# Side-chain swaps in a minibinder against a TlpA family disulfide reductase

A binder for this site on a bacterial TlpA family protein disulfide reductase must match a chemically mixed surface. An exposed tryptophan and aliphatic side chains lie among charged residues and open backbone, so covering the nonpolar parts risks stripping water from polar groups that then need new partners. All structures and binding effects described here are model predictions, not experimental findings.

Target sequence: MNRQKWVSLLGAVLIAAVSSSFAGSGSATGSGAESKEKQAPSLPDYSYKGLDGEMHSLTEWNGKVVLLNFWASWCAPCLNEIKEFVRYQEQYGKQGLQIIGLGLDEARKLKNVARTLGINYPVLVAEPNSNRKLLAKWGNSSGLIPYTVFFDKSGKLSGAHKGVIDDQTFEQKILPLLEDPE

Starting minibinder, 69 residues: DFDDFLDEFTVKFYLEFSEKYGDEIPLNKLVYQVPENGPPFPFSFPEKVKDKAMKEFEEKLKEKLKEKQ

Computed backbone of the complex, before any changes:
């Protein structure tokens, strides 16, 4: 085995013993349990400009199952997927589904697509110069679209999907998240 | 304005073409790599259908422009 596995095993054992000794001395009183009880469920606090020209934080949709969809106006499979997303949002919105489009394109083109397809969910606009870096930040280093990241109702990252989300994928990966109590 | 019209027309064309030829070409199963140097040409179809898509786009656009006269 190479050195990266050995380092993690040896370091964890020795440091854990010392850490439990001084971590137990009063300054860490109930930190794990108290943190859990006091932490409200929250999406990551990232902000993007909407088609309304205003900045929106993802935390505006706390408590919902969020599908953050990365798309562009020139991406034909993205446009086909949006037709399905409009139906999913209408059907499951009252059950806590929130689709959010994050467009890798000019706001004008995104507005024109949104109007033409009747998008019924928020559309946010990516910063113009870093689409590949943005996708990599969201776990998509290959830079492929359509791409969708999903969060459960507590704001925890639950998974991602490269390619169109079809009915089978939606049923397997998204519907179970809607059925969870908060 | 004409740019808004062209954007709307292009979106509708993408959807119509994809539906019409979906059984021959699995267009709804494709992924596209976002280019580092700006957006691709306005069509993101596979090479084997790009000429067909362009020809149909031009024909339908010409028809639509005649209707606006």
């Amino acid at each position: 085995m190479n050195r990266q596995k050995w380092v993690s095993l040896l370091g964890a054992v020795l440091i854990a013993a010392v850490s439990s000794s001084f971590a137990g001395s009063g300054s860490a009183t109930g930190s794990g349990a108290e943190s859990k009880e006091k932490q409200a469920p929250s999406l990551p606090d990232y902000s993007y400009k909407g088609l309304d020209g205003e900045m929106h934080s993802l935390t505006e949709w706390n408590g919902k199952v969020v599908l953050l969809n990365f798309w562009a106006s020139w991406c034909a499979p993205c446009l086909n997927e949006i037709k399905e997303f409009v139906r999913y949002q209408e059907q499951y919105g009252k059950q806590g589904l929130q689709i959010i489009g994050l467009g890798l394109d000019e706001a004008r083109k995104l507005k024109n697509v949104a109007r033409t397809l009747g998008i019924n969910y928020p559309v946010l606009v990516a910063e113009p110069n870093s689409n590949r870096k943005l996708l990599a930040k969201w776990g998509n280093s290959s830079g492929l679209i359509p791409y969708t990241v999903f969060f459960d109702k507590s704001g925890k990252l639950s998974g991602a999907h490269k390619g169109v989300i079809d009915d089978q994928t939606f049923e397997q990966k998204i519907l179970p998240l809607l059925e969870d109590p908060e | 304005d004409f740019d808004d019209f062209l954007d709307e027309f292009t979106v509708k064309f993408y959807l119509e073409f994809s539906e019409k030829y979906g059984d021959e070409i699995p267009l709804n199963k494709l992924v596209y790599q976002v280019p580092e140097n700006g957006p691709p040409f306005p069509f993101s179809f596979p090479e084997k259908v790009k000429d067909k898509a362009m020809k149909e786009f031009e024909e339908k656009l010409k028809e639509k422009l005649k209707e606006k006269q």

The binder's first helix lies against target L79, N112 and T116. A following loop reaches target W74 and R132, while binder Y32 and V34 form backbone hydrogen bonds with target I145 and G143, respectively. Each variant is made from the running best, initially the starting design, and every swap is in the binder.

## Q33→E/F41→Y/S44→P

In the binder loop, Q33 touches target R132 and L144 and hydrogen-bonds to the S142 backbone. Binder F41 has no stable partner, while S44 rests on target W74 and bonds to its backbone. Predicted affinity after the three swaps improves on the starting design, making this the running best.

E33 forms a salt bridge with target R132, which binder E36 relinquishes. Y41 meets target W74, and P44 sits against target A76. Charge pairing and added nonpolar contact may both help, but their contributions cannot be separated.

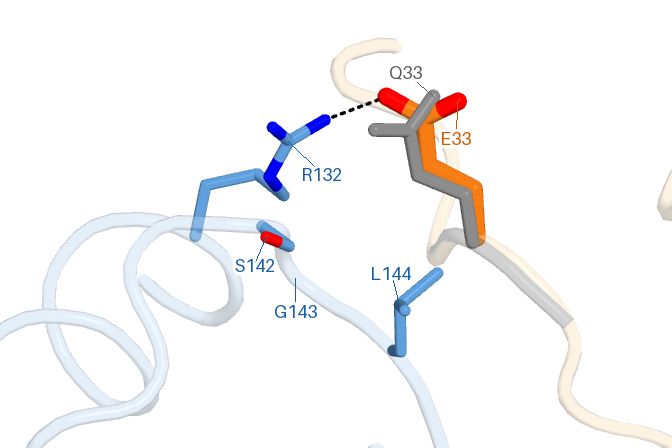
Q33→E beside target R132, S142 and L144, with the old side chain gray, the new one orange and target residues blue. Throughout, dashed lines are the polar contacts of just the one model drawn; only those that persist from model to model count as bonds in the text.

## E8→G

Binder E8 lies in the first helix, against target T116. Per the model, binding after E8→G falls far below the running best.

The G8 backbone hydrogen-bonds to target N112, but binder D4 loses its hold on target R108 and N112. Glycine favors helices poorly and may loosen this segment. E8 stays.

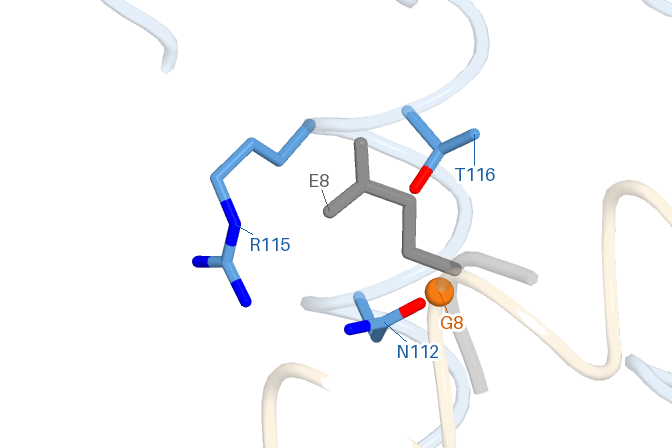
E8→G near target N112, R115 and T116.

## K12→Y/V31→I/P42→W

Binder K12 touches target T116 from the helix, while loop residues V31 and P42 touch target L144 and W74, respectively. By prediction, this variant should bind about as well as the running best.

Y12 still meets target T116, I31 adds target G163, and W42 has no lasting contact. Small gains and losses may cancel, and none of the swaps is kept.

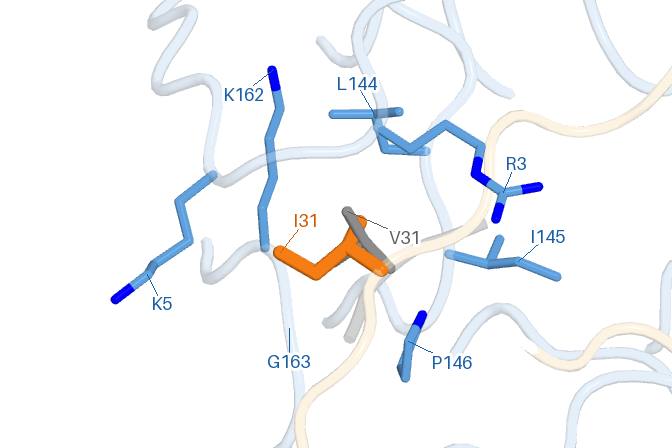
V31→I near target L144, K162 and G163.

## L15→V

Binder L15, on the helix, rests against target L79, N80 and K83. In the model, the L15→V variant probably binds as strongly as the running best.

The shorter valine keeps target L79 and K83, the pose shifts, and binder E19 pairs with target K83. A smaller aliphatic group appears tolerable, but without a gain it is not adopted.

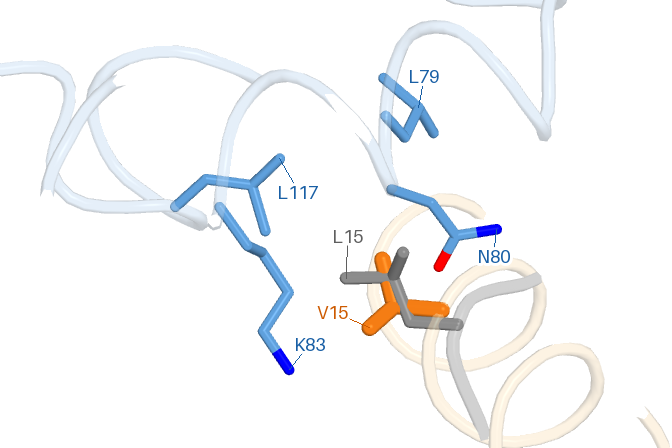
L15→V among target L79, N80, K83 and L117.

## K12→Q/V34→W/P44→F

Binder K12 meets target T116. In the loop, V34 nestles among target N131, L135 and I145, and P44 touches target A76. Together the swaps are predicted to impair binding severely.

Q12 retains its contact, and F44 lies on target W74. W34 keeps its backbone bonds and reaches target W74, L104 and R132, but leaves L135. The large rings may fit poorly despite their reach, although no single swap can be blamed. All are discarded.

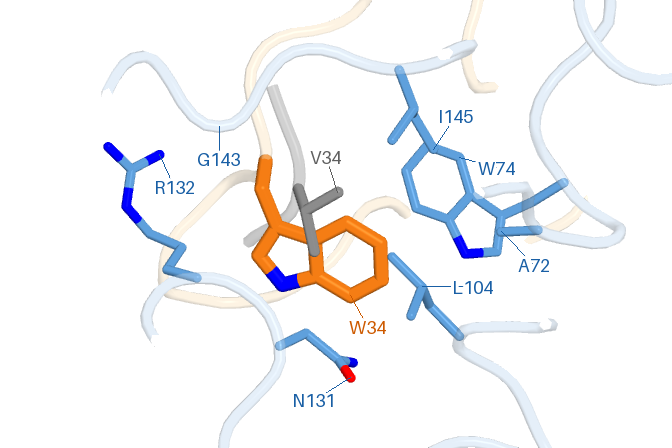
V34→W among target W74, L104, N131, R132 and I145.

## D7→G/L15→Y/E33→T

On the binder helix, D7 pairs with target R108 and K109 and hydrogen-bonds to N112, while L15 touches target L79, N80 and K83. Loop residue E33 pairs with target R132. The variant is expected to lose a great deal of affinity.

The model cannot place it reliably, so its contacts are unknown. Removing two salt-bridging carboxylates, putting glycine in a helix and enlarging position 15 could each contribute. The running best stands.

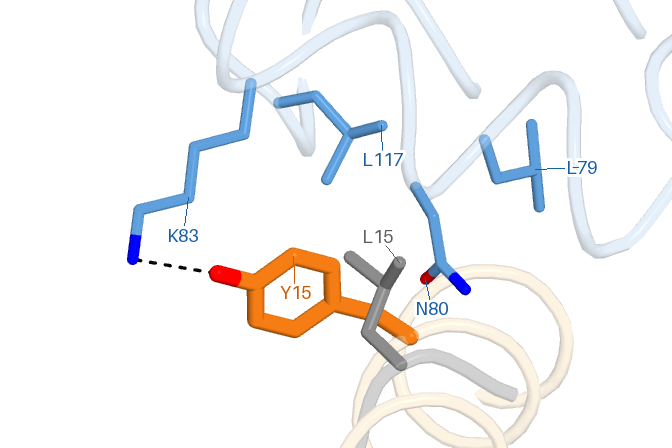
L15→Y near target L79, N80, K83 and L117.

## V31→E

Binder V31 leans on target L144 from the loop. Computed affinity for V31→E shows an improvement over the running best, and the swap is carried forward.

E31 keeps target L144 and adds G163. The pose shifts, bringing binder V34 onto target L104 and the binder P35 backbone into a hydrogen bond with target N131. Isoleucine reached the same two residues in a combined variant without a net gain, so the shift or the charge may matter more. Target K162 is nearby, though no salt bridge appears.

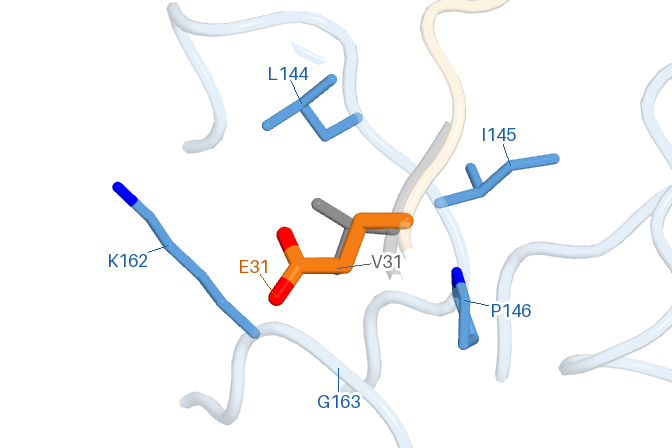
V31→E beside target L144, K162 and G163.

## N37→D

Binder loop residue N37 only grazes target N129. Modelled binding after N37→D moves sharply downward from the running best.

D37 finds no stable partner, and at the helix, target R108 trades its salt bridges with binder D1 and D4 for one with D7. These contacts do not readily explain so large a loss. N37 is retained.

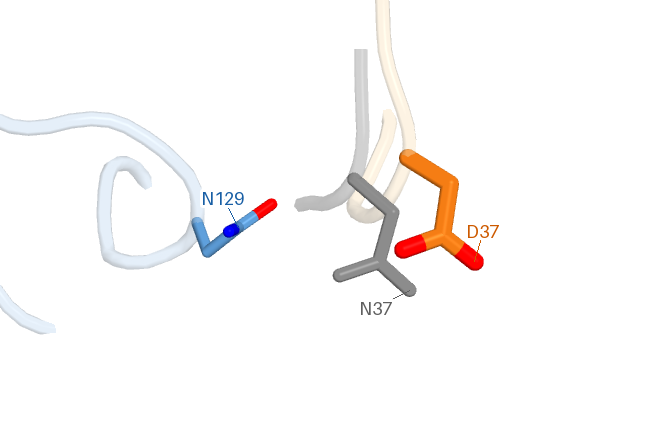
N37→D beside target N129.

## Y32→E

Binder Y32 lays its ring against target W74 and P77, while its backbone ties the loop to target I145. According to the prediction, the Y32→E variant should bind far less tightly than the running best.

No dependable arrangement of the complex emerges. A carboxylate is presumably a poor substitute for a ring on this nonpolar patch, being costly to remove from water. Y32 stays.

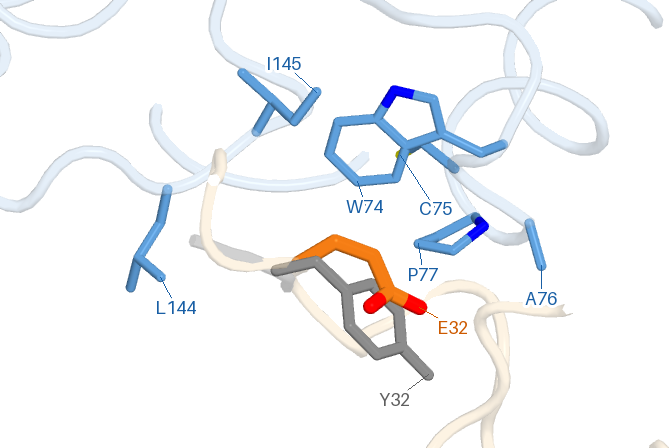
Y32→E near target W74, P77 and I145.

## L27→V/E33→Q/P42→Y

Within the binder loop, L27 brushes target P77, E33 pairs with target R132, and P42 touches target W74. The modelled variant probably binds less strongly than the running best.

V27 contacts target A76 and P77, and Q33 exchanges the salt bridge for a hydrogen bond to the target S142 backbone. Neither binder Y42 nor Y41 holds target W74. Lost charge pairing and poorer cover of the tryptophan are both plausible causes, and the swaps are dropped.

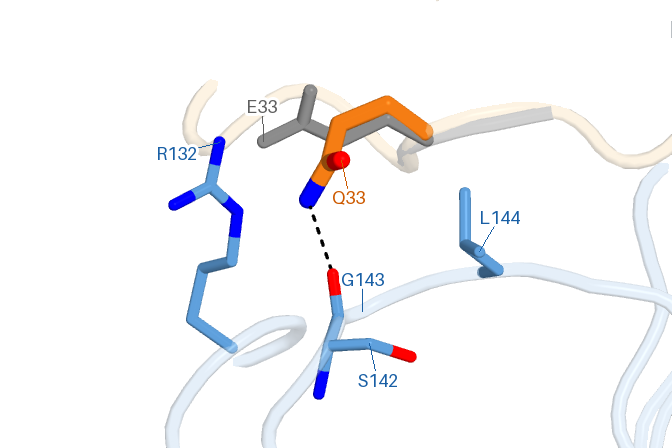
E33→Q beside target R132 and S142.

## Y41→V

Binder Y41 lies against target W74 from the loop. Y41→V is predicted to impair binding greatly.

V41 makes no sustained contact, and neighboring binder P42 also leaves target W74. Valine seems too short to reach the indole ring. This single swap supports a role for Y41, which is kept.

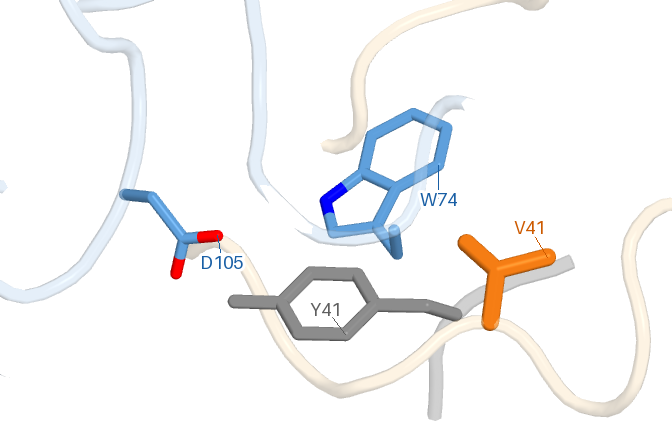
Y41→V near target W74 and D105.

## Y14→T/L30→I/V34→R

Binder helix residue Y14 covers target W74, A76 and L79. In the loop, L30 lightly touches target P77, I145 and P146, and V34 sits among target L104, N131, L135 and I145. The model predicts that this variant will lose substantial affinity.

In a shifted pose, T14 gives up target W74 and I30 remains marginal. R34 touches only target W74, losing the valine's pocket and the backbone bond to target G143. A long, charged side chain likely suits that pocket poorly, though loss of the Y14 ring may also count. None is adopted.

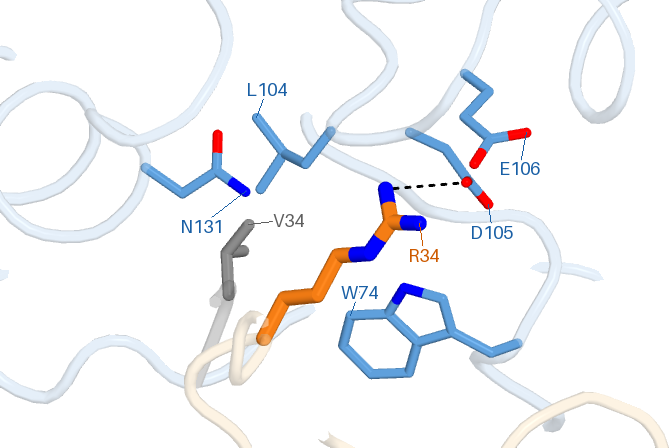
V34→R near target W74, L104 and N131, with the old binder laid onto the new pose.

## P35→Y

Binder loop residue P35 touches target W74 and hydrogen-bonds through its backbone to target N131. Predicted affinity for P35→Y declines steeply from the running best.

Y35 preserves both interactions, but the pose shifts, separating binder V34 from target L104 and binder Y41 from target W74. Proline's restricted backbone may hold the loop in a shape that serves these neighbors. P35 remains.

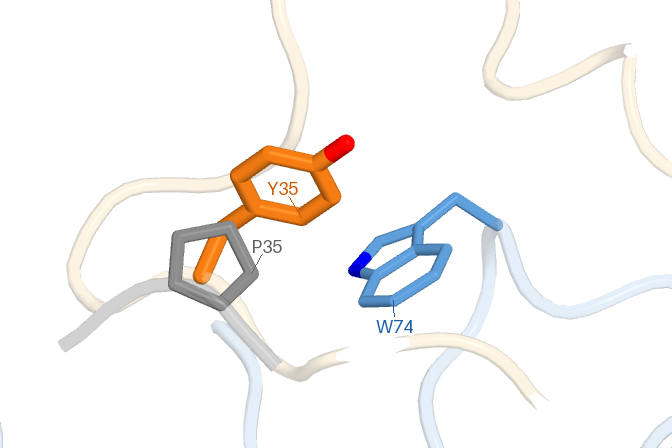
P35→Y beside target W74.

## P39→E

Binder P39 sits in the loop without a consistent target contact. Per the model, binding after P39→E moves upward, and this variant becomes the running best.

E39 forms a salt bridge with target R132. Binder E36 also pairs with that arginine, and binder N37 reaches target P128. The gain plausibly comes from gathering carboxylates around a guanidinium group, which can engage several partners at once.

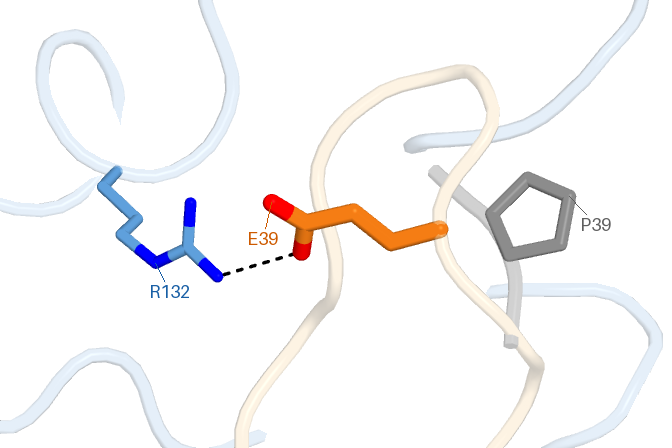
P39→E near target R132, with the old binder laid onto the new pose.

## L15→Y

This helix swap now appears alone, replacing the leucine that contacts target L79, N80 and K83. As modelled, the L15→Y variant should bind much less tightly than the running best.

Y15 retains only target K83, and binder Y14 loses target A76. Since valine kept target L79 and was tolerated, the likely problem is a ring too bulky to settle there. The same swap may have contributed to the earlier loss with D7→G/L15→Y/E33→T. L15 stays.

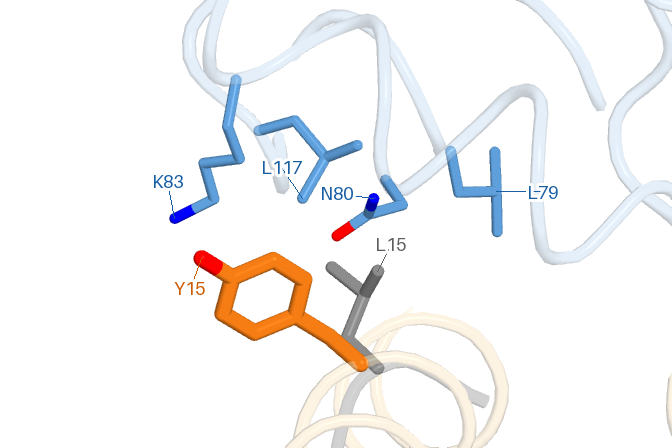
L15→Y among target L79, N80, K83 and L117.

## D7→P/K12→T/F45→R

On the binder helix, D7 pairs with target K109 and hydrogen-bonds to N112, while K12 touches target T116. Loop residue F45 rests on target A76. By the model's estimate, the variant probably binds far less strongly than the running best.

Its placement is too uncertain to assign contacts. Proline may disrupt the helix while removing a salt bridge, and arginine puts charge at a nonpolar contact, but neither effect is isolated. The swaps are discarded.

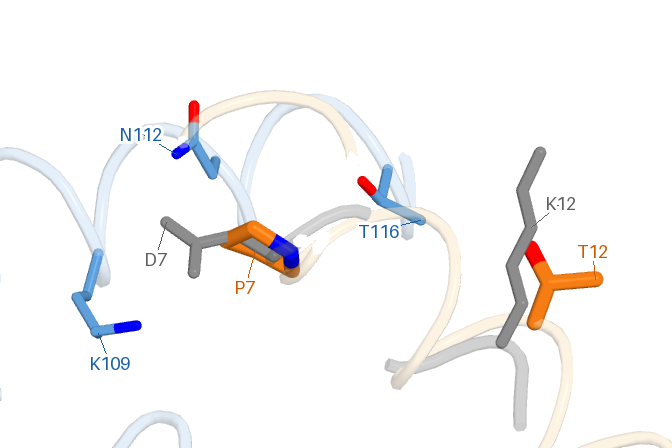
D7→P/K12→T near target K109, N112 and T116, with the variant laid onto the earlier design's pose.

## F2→R

Binder F2, at the start of the helix, has no regular partner on the target. F2→R is predicted to make essentially no difference to binding.

R2 touches target V18, outside the main site. The position appears peripheral, and the swap is not retained.

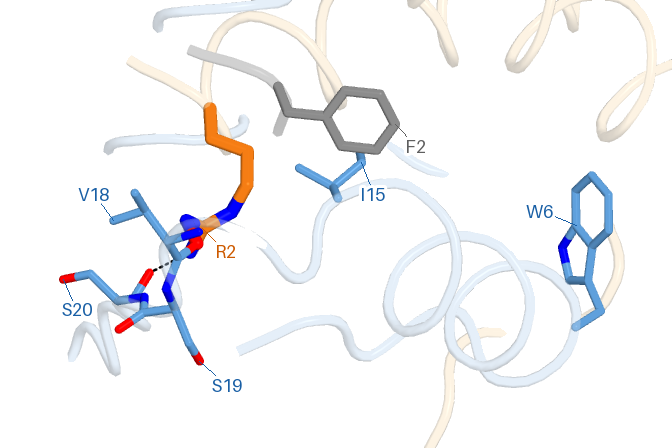
F2→R near target W6, V18 and S19.

## What the predictions favor

The overall best design carries V31→E/Q33→E/P39→E/F41→Y/S44→P. It is predicted to bind far better than the starting design, with a confidently modelled interface.

Final sequence: DFDDFLDEFTVKFYLEFSEKYGDEIPLNKLEYEVPENGEPYPFPFPEKVKDKAMKEFEEKLKEKLKEKQ

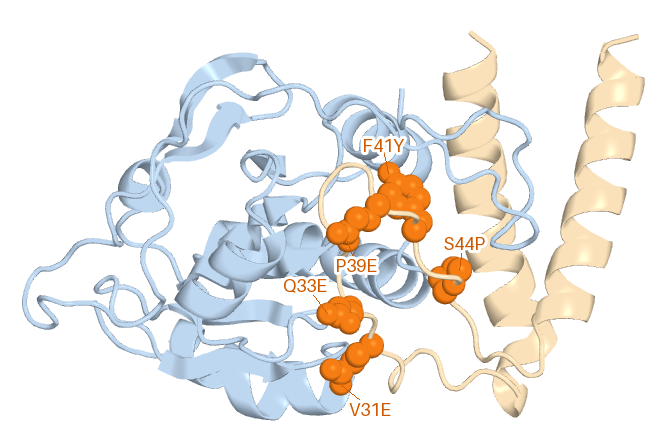
The final complex, with the target pale blue, the binder pale orange and side chains that differ from the start as orange spheres.

The predictions favor a binder that surrounds target W74 with rings. Single swaps support tyrosine at binder positions 32 and 41 and proline at 35, while the case for Y14 and P42 rests on contacts and combined swaps. A compact nonpolar residue at binder position 34 appears to suit the pocket by target L104, L135 and I145, with the backbone at 32 and 34 bonded to target I145 and G143.

Around this core, the model prefers carboxylates in particular places: binder E33, E36 and E39 at target R132, and binder E31 beside target L144 and G163. The binder's N-terminal aspartates also pair with target R108 and K109. Negative charge is not favored everywhere, as Y32→E and N37→D show.

On the helix, binder V11 and an aliphatic residue at 15, either leucine or valine, cover target L79. The predictions argue against tyrosine at 15 and glycine at 8 and, less directly, against helix breakers at 7 and bulky or charged side chains at 34.